A methionine on a helix of the phosphocarrier protein HPr, from Mycoplasmatota, was the landmark of this site. Our starting design, an 89-residue minibinder, gathered side chains from its third and fourth helices around it.

The target sequence was: MKEATFSIHYPYGMHARPATVLVAKANTFKSRITLTYRGNAVNMKSIMGVMSQGIPAKTPFKVAAEGVDEEAAILAIAGAIEDINSNL

The starting binder was: PSEEYLKKFRKLLKKVGGDIDKFIEKLRKMVSKEKIGDRIRIVEIFAAAIEVLVEEMGKKGIEKNKKLKKDVMERLEEIEEEAQKAANQ

Co-folded model of the target and the binder:
Amino acid sequence: MKEATFSIHYPYGMHARPATVLVAKANTFKSRITLTYRGNAVNMKSIMGVMSQGIPAKTPFKVAAEGVDEEAAILAIAGAIEDINSNL
Amino acid sequence: PSEEYLKKFRKLLKKVGGDIDKFIEKLRKMVSKEKIGDRIRIVEIFAAAIEVLVEEMGKKGIEKNKKLKKDVMERLEEIEEEAQKAANQ
């Protein structure tokens, strides 16, 4: 299992645009990917699950990946978040 | 979300006269009938559907109604989950 903590700097937080990018990225991996915010864990491959959490801007959340491609999944998600945060 | 799906769902919502319940049922029928096998396409569809519905709820002044918003999100999540399961099968 690989995990890391991230935040979205996009002013509206985990809005449809950043959420779509991250959820789509998560769907390219075989690993089980879980996003945890304030103790509530959701399937990161579900756009509805991710958006339902209402994660605000600059607020930490945890991503955990477990599977054959778990490290690649965490690295890819980290890169996508960095790109989102750099293209405000 | 995909501009293609945003335009499609805005037209659908207009066609049903802004009726959120009818929109969700039409979405369920579309997803079930088309048997979408691409997980990325499913993400795009539901991201666009959420955006269009949130816009409509804002226009009606009901975006702050937490119970209604939660019901809409749960219904969409159920449909998305069924579509994702079908795409994996």

Every structure and every effect on binding here was computed, not measured.

That methionine was the target's M48, and around it sat the binder's F46 and I50 from helix 3 and M73, L76, E77 and E80 from helix 4. Helix 3 also ran along the target's T20, V23, A24 and N27. At each step, a script edited the best binder so far, which I will call the reference.

We began with A to S at position 47, in helix 3, where the alanine rested on the target's T20. Predicted binding worsened, and the reference stayed. The serine hydrogen-bonded to T20, while the binder's M73 gained the target's M51 and its P1 lost the target's A16. Perhaps the new bond did not repay the cost of taking a hydroxyl out of water.

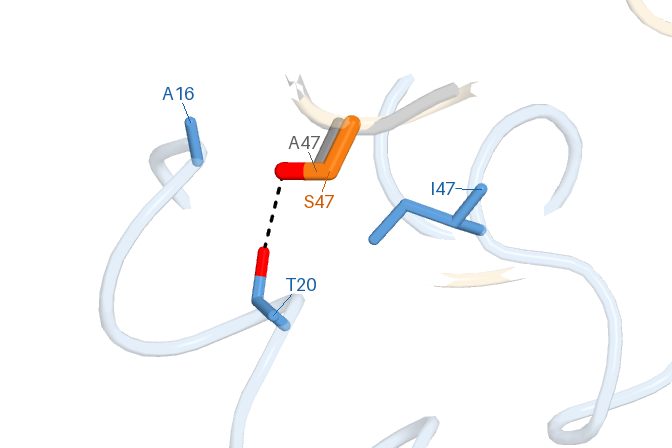
A to S at position 47, with the old side chain gray, the new one orange, and the target's A16, T20 and I47 blue. These views use one predicted model apiece and draw its polar contacts as dashes; a bond that most other predictions lack is treated as absent in the text.

Next came R to V at position 39 with E to K at position 51, both in helix 3. The arginine lay against the target's N27 and hydrogen-bonded to it, and the glutamate grazed the target's A16. The pair was classed as sharply reducing predicted affinity. No reliable pose emerged, and neither edit could be blamed alone.

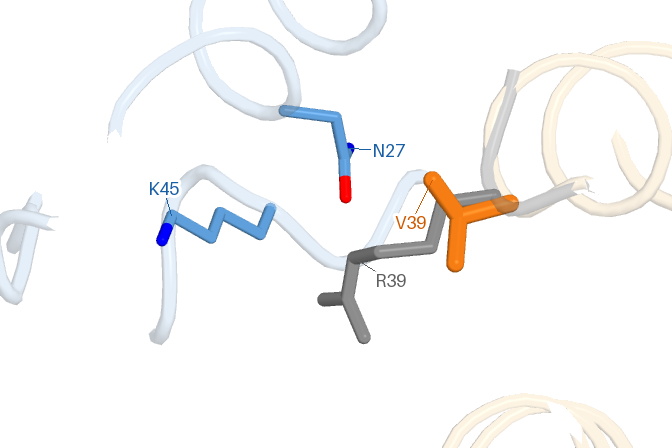
R to V at position 39, with the target's N27 and K45.

Step three combined P to T at position 1, a loop residue touching the target's A16 and R17, with E to I at position 77, which leaned on the target's M48. The modelled outcome for engagement was a large loss. The binder could not be placed with confidence, so no contacts were available to explain it.

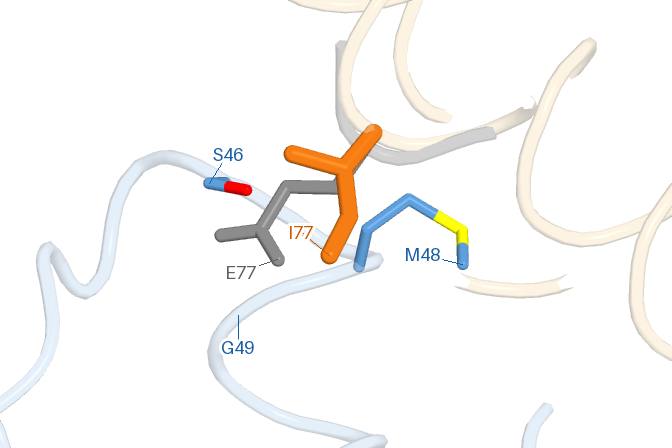
E to I at position 77, with the target's S46, M48 and G49.

Step four was R to P at position 39, replacing the arginine that bonded to the target's N27. Predicted binding improved, and this became the reference. Proline still touched N27, without the hydrogen bond, and the binder's P1 lost the target's A16. A compact, rigid residue may have suited this early part of helix 3 better than a long, flexible one.

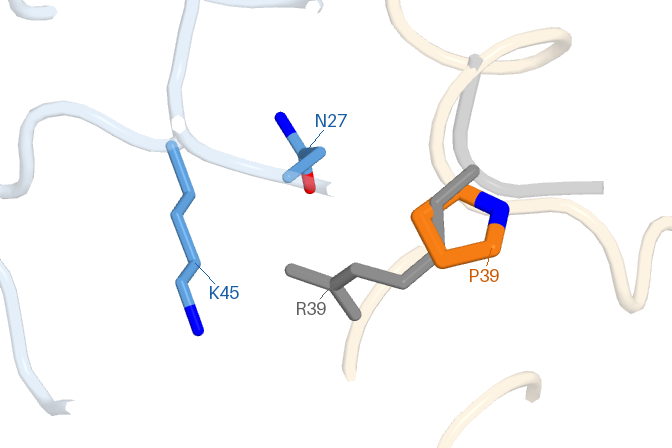
R to P at position 39, with the target's N27 and K45.

With that proline carried forward, we came to L to F at position 76, where the leucine pressed on the target's M48. The prediction classed it as strongly affinity-reducing. The ring still reached M48, but the binder's F46 no longer did. Two other contacts of the reference also went: binder M73 against target S52, and a hydrogen bond from binder Q84 to the backbone of target K45. The larger ring probably disturbed the fit around the methionine.

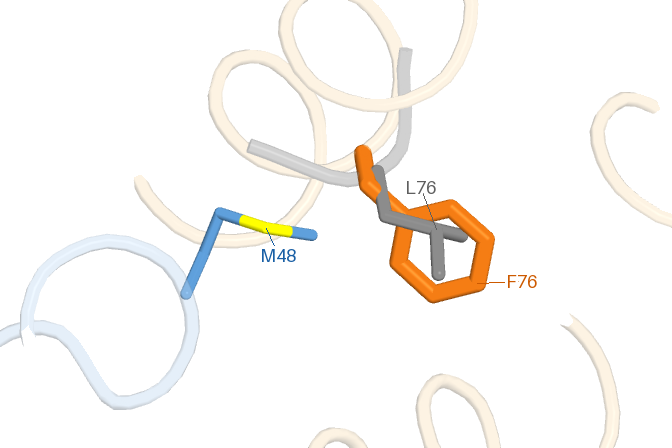
L to F at position 76, with the target's M48.

Step six paired P to D at position 39 with I to Y at position 40. The proline sat on the target's N27, and the isoleucine brushed its A24, N27 and T28. The computed result was a steep loss of engagement, with no dependable pose. The new charge, the added bulk or both could have been responsible.

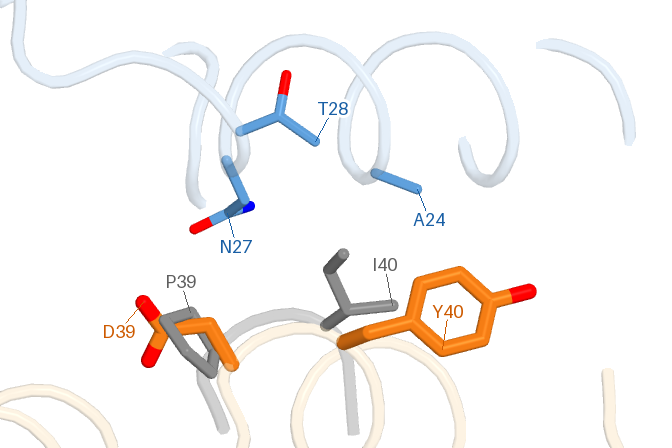
P to D at position 39 and I to Y at position 40, with the target's A24, N27 and T28.

Then came Q to E at position 84, the helix 4 glutamine that bonded to the backbone of the target's K45. Predicted binding worsened greatly, and no convincing complex formed. Glutamine can donate a hydrogen bond to a backbone carbonyl and charged glutamate cannot, which may explain why so similar a shape fared so differently.

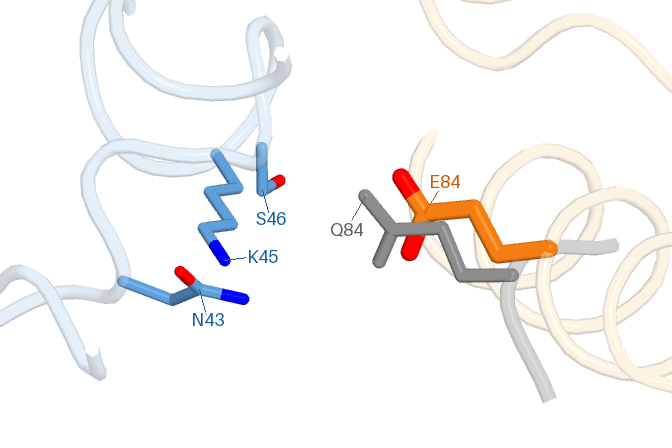
Q to E at position 84, with the target's N43, K45 and S46.

Step eight was F to R at position 46, whose ring lay against the target's M48. This edit was classed as severely weakening predicted affinity. The pose was uncertain, but a charged side chain was presumably a poor partner for the greasy methionine.

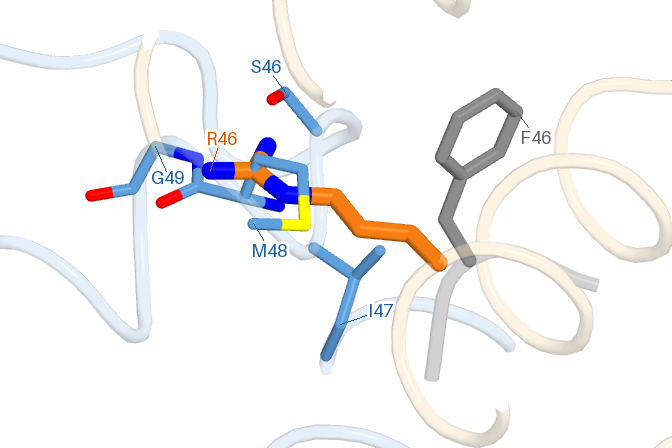
F to R at position 46, laid onto the earlier design's pose, with the target's S46, I47, M48 and G49.

Step nine made L to A at position 76, again replacing the leucine on the target's M48. For modelled engagement, the outcome was a large loss. Alanine kept touching M48, but binder M73 left target S52 and binder Q84 lost its backbone bond. With larger and smaller residues both faring badly, leucine seemed to be the size that seated helix 4.

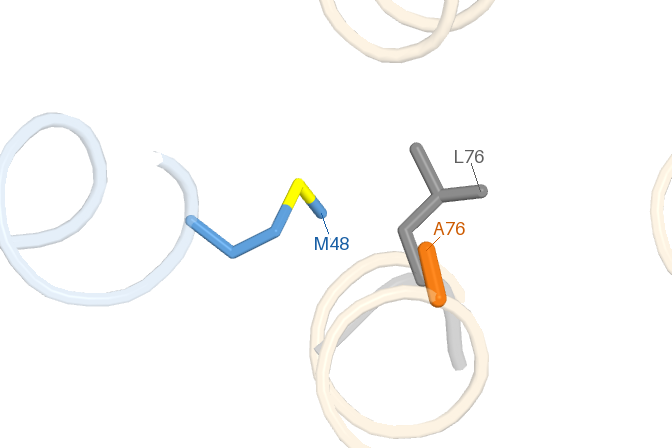
L to A at position 76, with the target's M48.

Step ten made I to A at position 50, where the isoleucine contacted the target's M48 and M51. Predicted binding improved greatly, giving a new reference. Alanine kept both methionine contacts, although binder M73 lost target S52. The contacts alone did not explain the gain, but a smaller side chain may have relieved crowding.

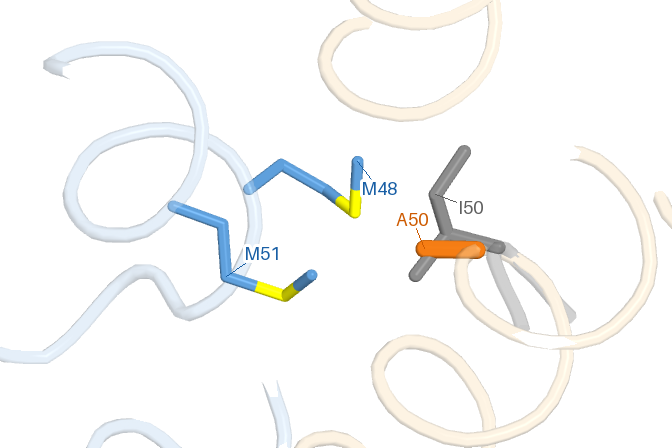
I to A at position 50, with the target's M48 and M51.

On that background came R to E at position 41 and E to K at position 77. The arginine, in helix 3, had no lasting target contact, and the glutamate touched the target's M48. The pair was classed as enhancing predicted affinity, and both edits entered the reference. The binder's E41 made no steady contact either, while its K77 reached the target's M48 and G49. That wider contact may have helped, as may either charge reversal, but the edits were never separated.

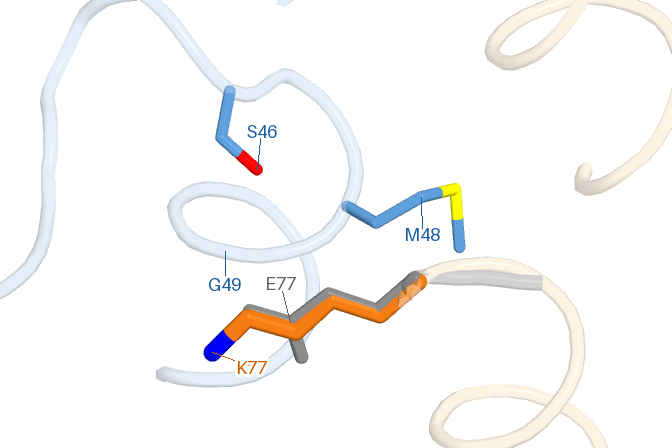
E to K at position 77, with the target's S46, M48 and G49.

Step twelve was A to Q at position 50, where alanine met the target's M48 and M51. The computed outcome for engagement was a loss, so alanine stayed. Glutamine touched both methionines, but binder A47 lost target I47, and binder M73 lost target M51. As with isoleucine, extra bulk here may have held the surfaces apart.

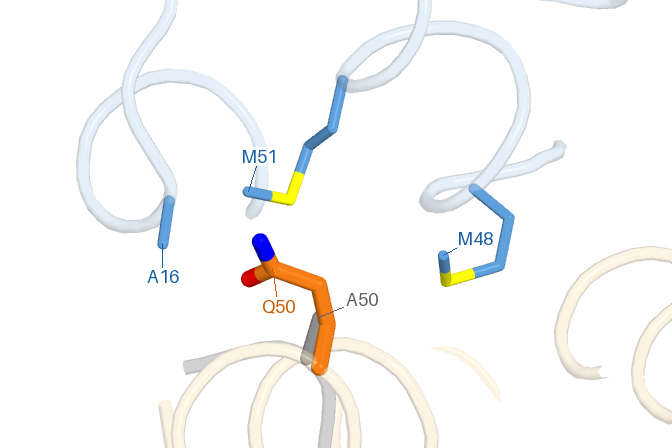
A to Q at position 50, with the target's A16, M48 and M51.

Next were L to E at position 6 and E to N at position 44. The leucine, in helix 1, had no consistent target contact, and the glutamate, in helix 3, skimmed the target's T20. Predicted binding held about level, and the reference was kept. The new residues behaved like the old ones, suggesting that both positions were peripheral.

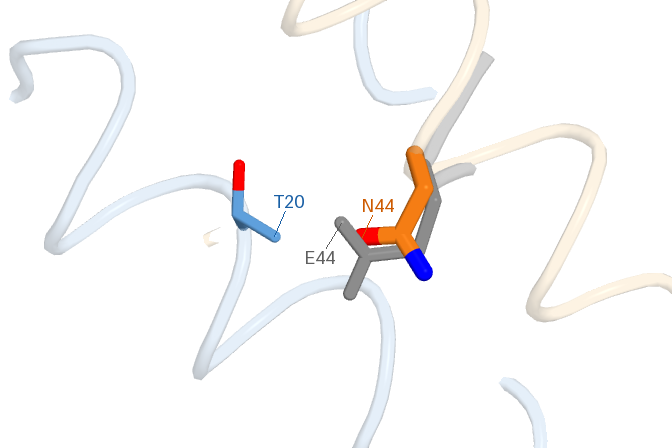
E to N at position 44, with the target's T20.

Step fourteen was V to F at position 43, where the helix 3 valine nestled against the target's T20 and V23. The prediction classed it as strongly affinity-reducing and gave no trustworthy pose. There was probably too little room between the helices for a ring.

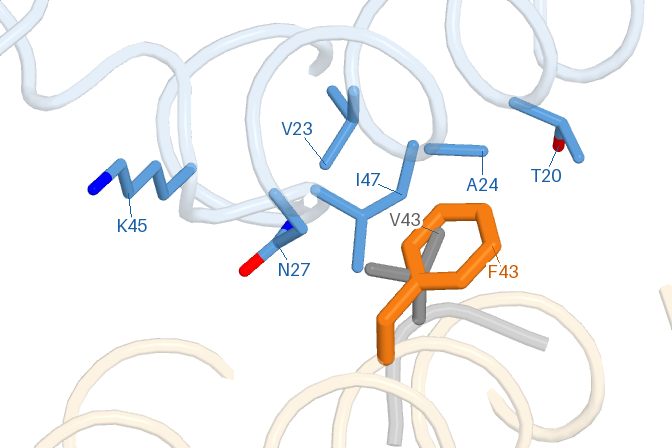
V to F at position 43, with the target's T20, V23, A24, N27, K45 and I47.

Then came L to H at position 6, again replacing the leucine with no steady target partner. Modelled engagement was essentially unchanged, and the edit was not kept. Histidine found no partner either. Elsewhere, binder V43 gained target I47 and binder E51 gained target A16, while binder A50 lost target M51, shifts that apparently mattered little overall.

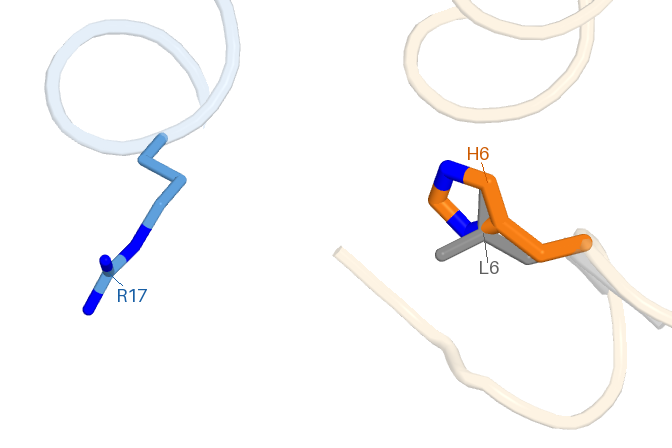
L to H at position 6, with the target's R17.

Step sixteen joined I to Y at position 40, which rested on the target's A24, with F to E at position 46, which rested on its M48. Predicted binding worsened greatly, and the binder found no reliable placement. Each change echoed an earlier loss, tyrosine at 40 and a charge at 46, but their shares could not be told apart.

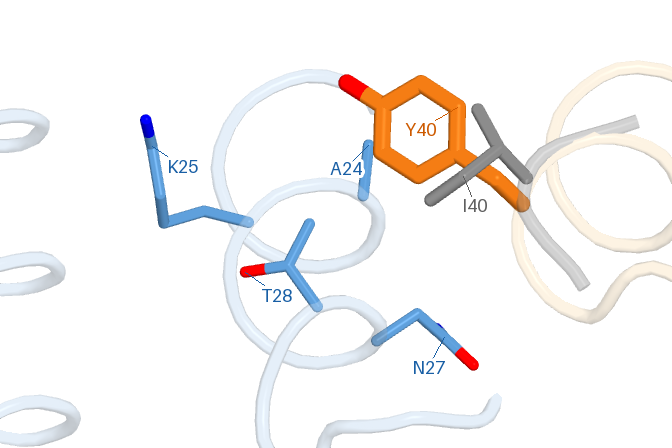
I to Y at position 40, laid onto the earlier design's pose, with the target's A24, K25, N27 and T28.

The best design was therefore the reference from step eleven. It carried R to P at position 39, R to E at position 41, I to A at position 50 and E to K at position 77. It was predicted to bind far better than the start, with a confidently modelled interface.

Its sequence was: PSEEYLKKFRKLLKKVGGDIDKFIEKLRKMVSKEKIGDPIEIVEIFAAAAEVLVEEMGKKGIEKNKKLKKDVMERLKEIEEEAQKAANQ

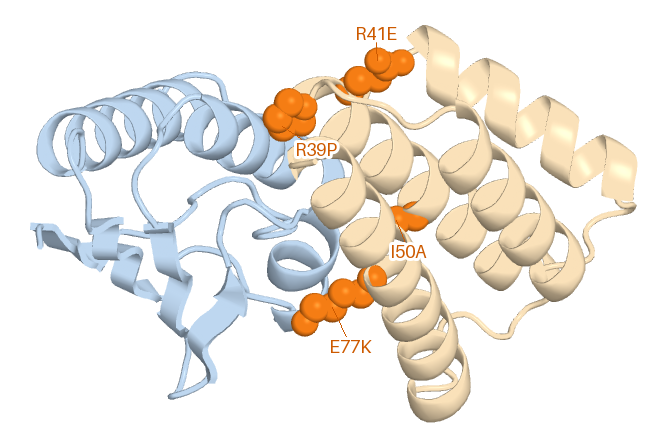
The whole final complex, with the target pale blue, the binder pale orange, and side chains that differ from the start as orange spheres.

So what did this target want? The predictions favored a closely fitted, largely nonpolar cradle for its M48, with the binder offering phenylalanine at 46, a small alanine at 50 and leucine at 76, alongside the unedited M73. Lysine at 77 lined that cradle too, though it was favored only in company with glutamate at 41. Along the target's helix from T20 to N27, they favored proline at binder position 39, valine at 43 and alanine at 47, with isoleucine retained at 40.

Polar contacts completed the modelled interface. The binder's Q84 bonded to the backbone of the target's K45, and the amide was strongly preferred to an acid. The binder's E80 bonded to the target's S46 and the backbone of I47 and M48, and the binder's E51 formed a salt bridge with the target's R17, although neither was tested alone. What the predictions advised against was a charge at 46, an acid at 84, a ring at 43, a hydroxyl at 47, bulk at 50, and either enlarging or trimming the leucine at 76.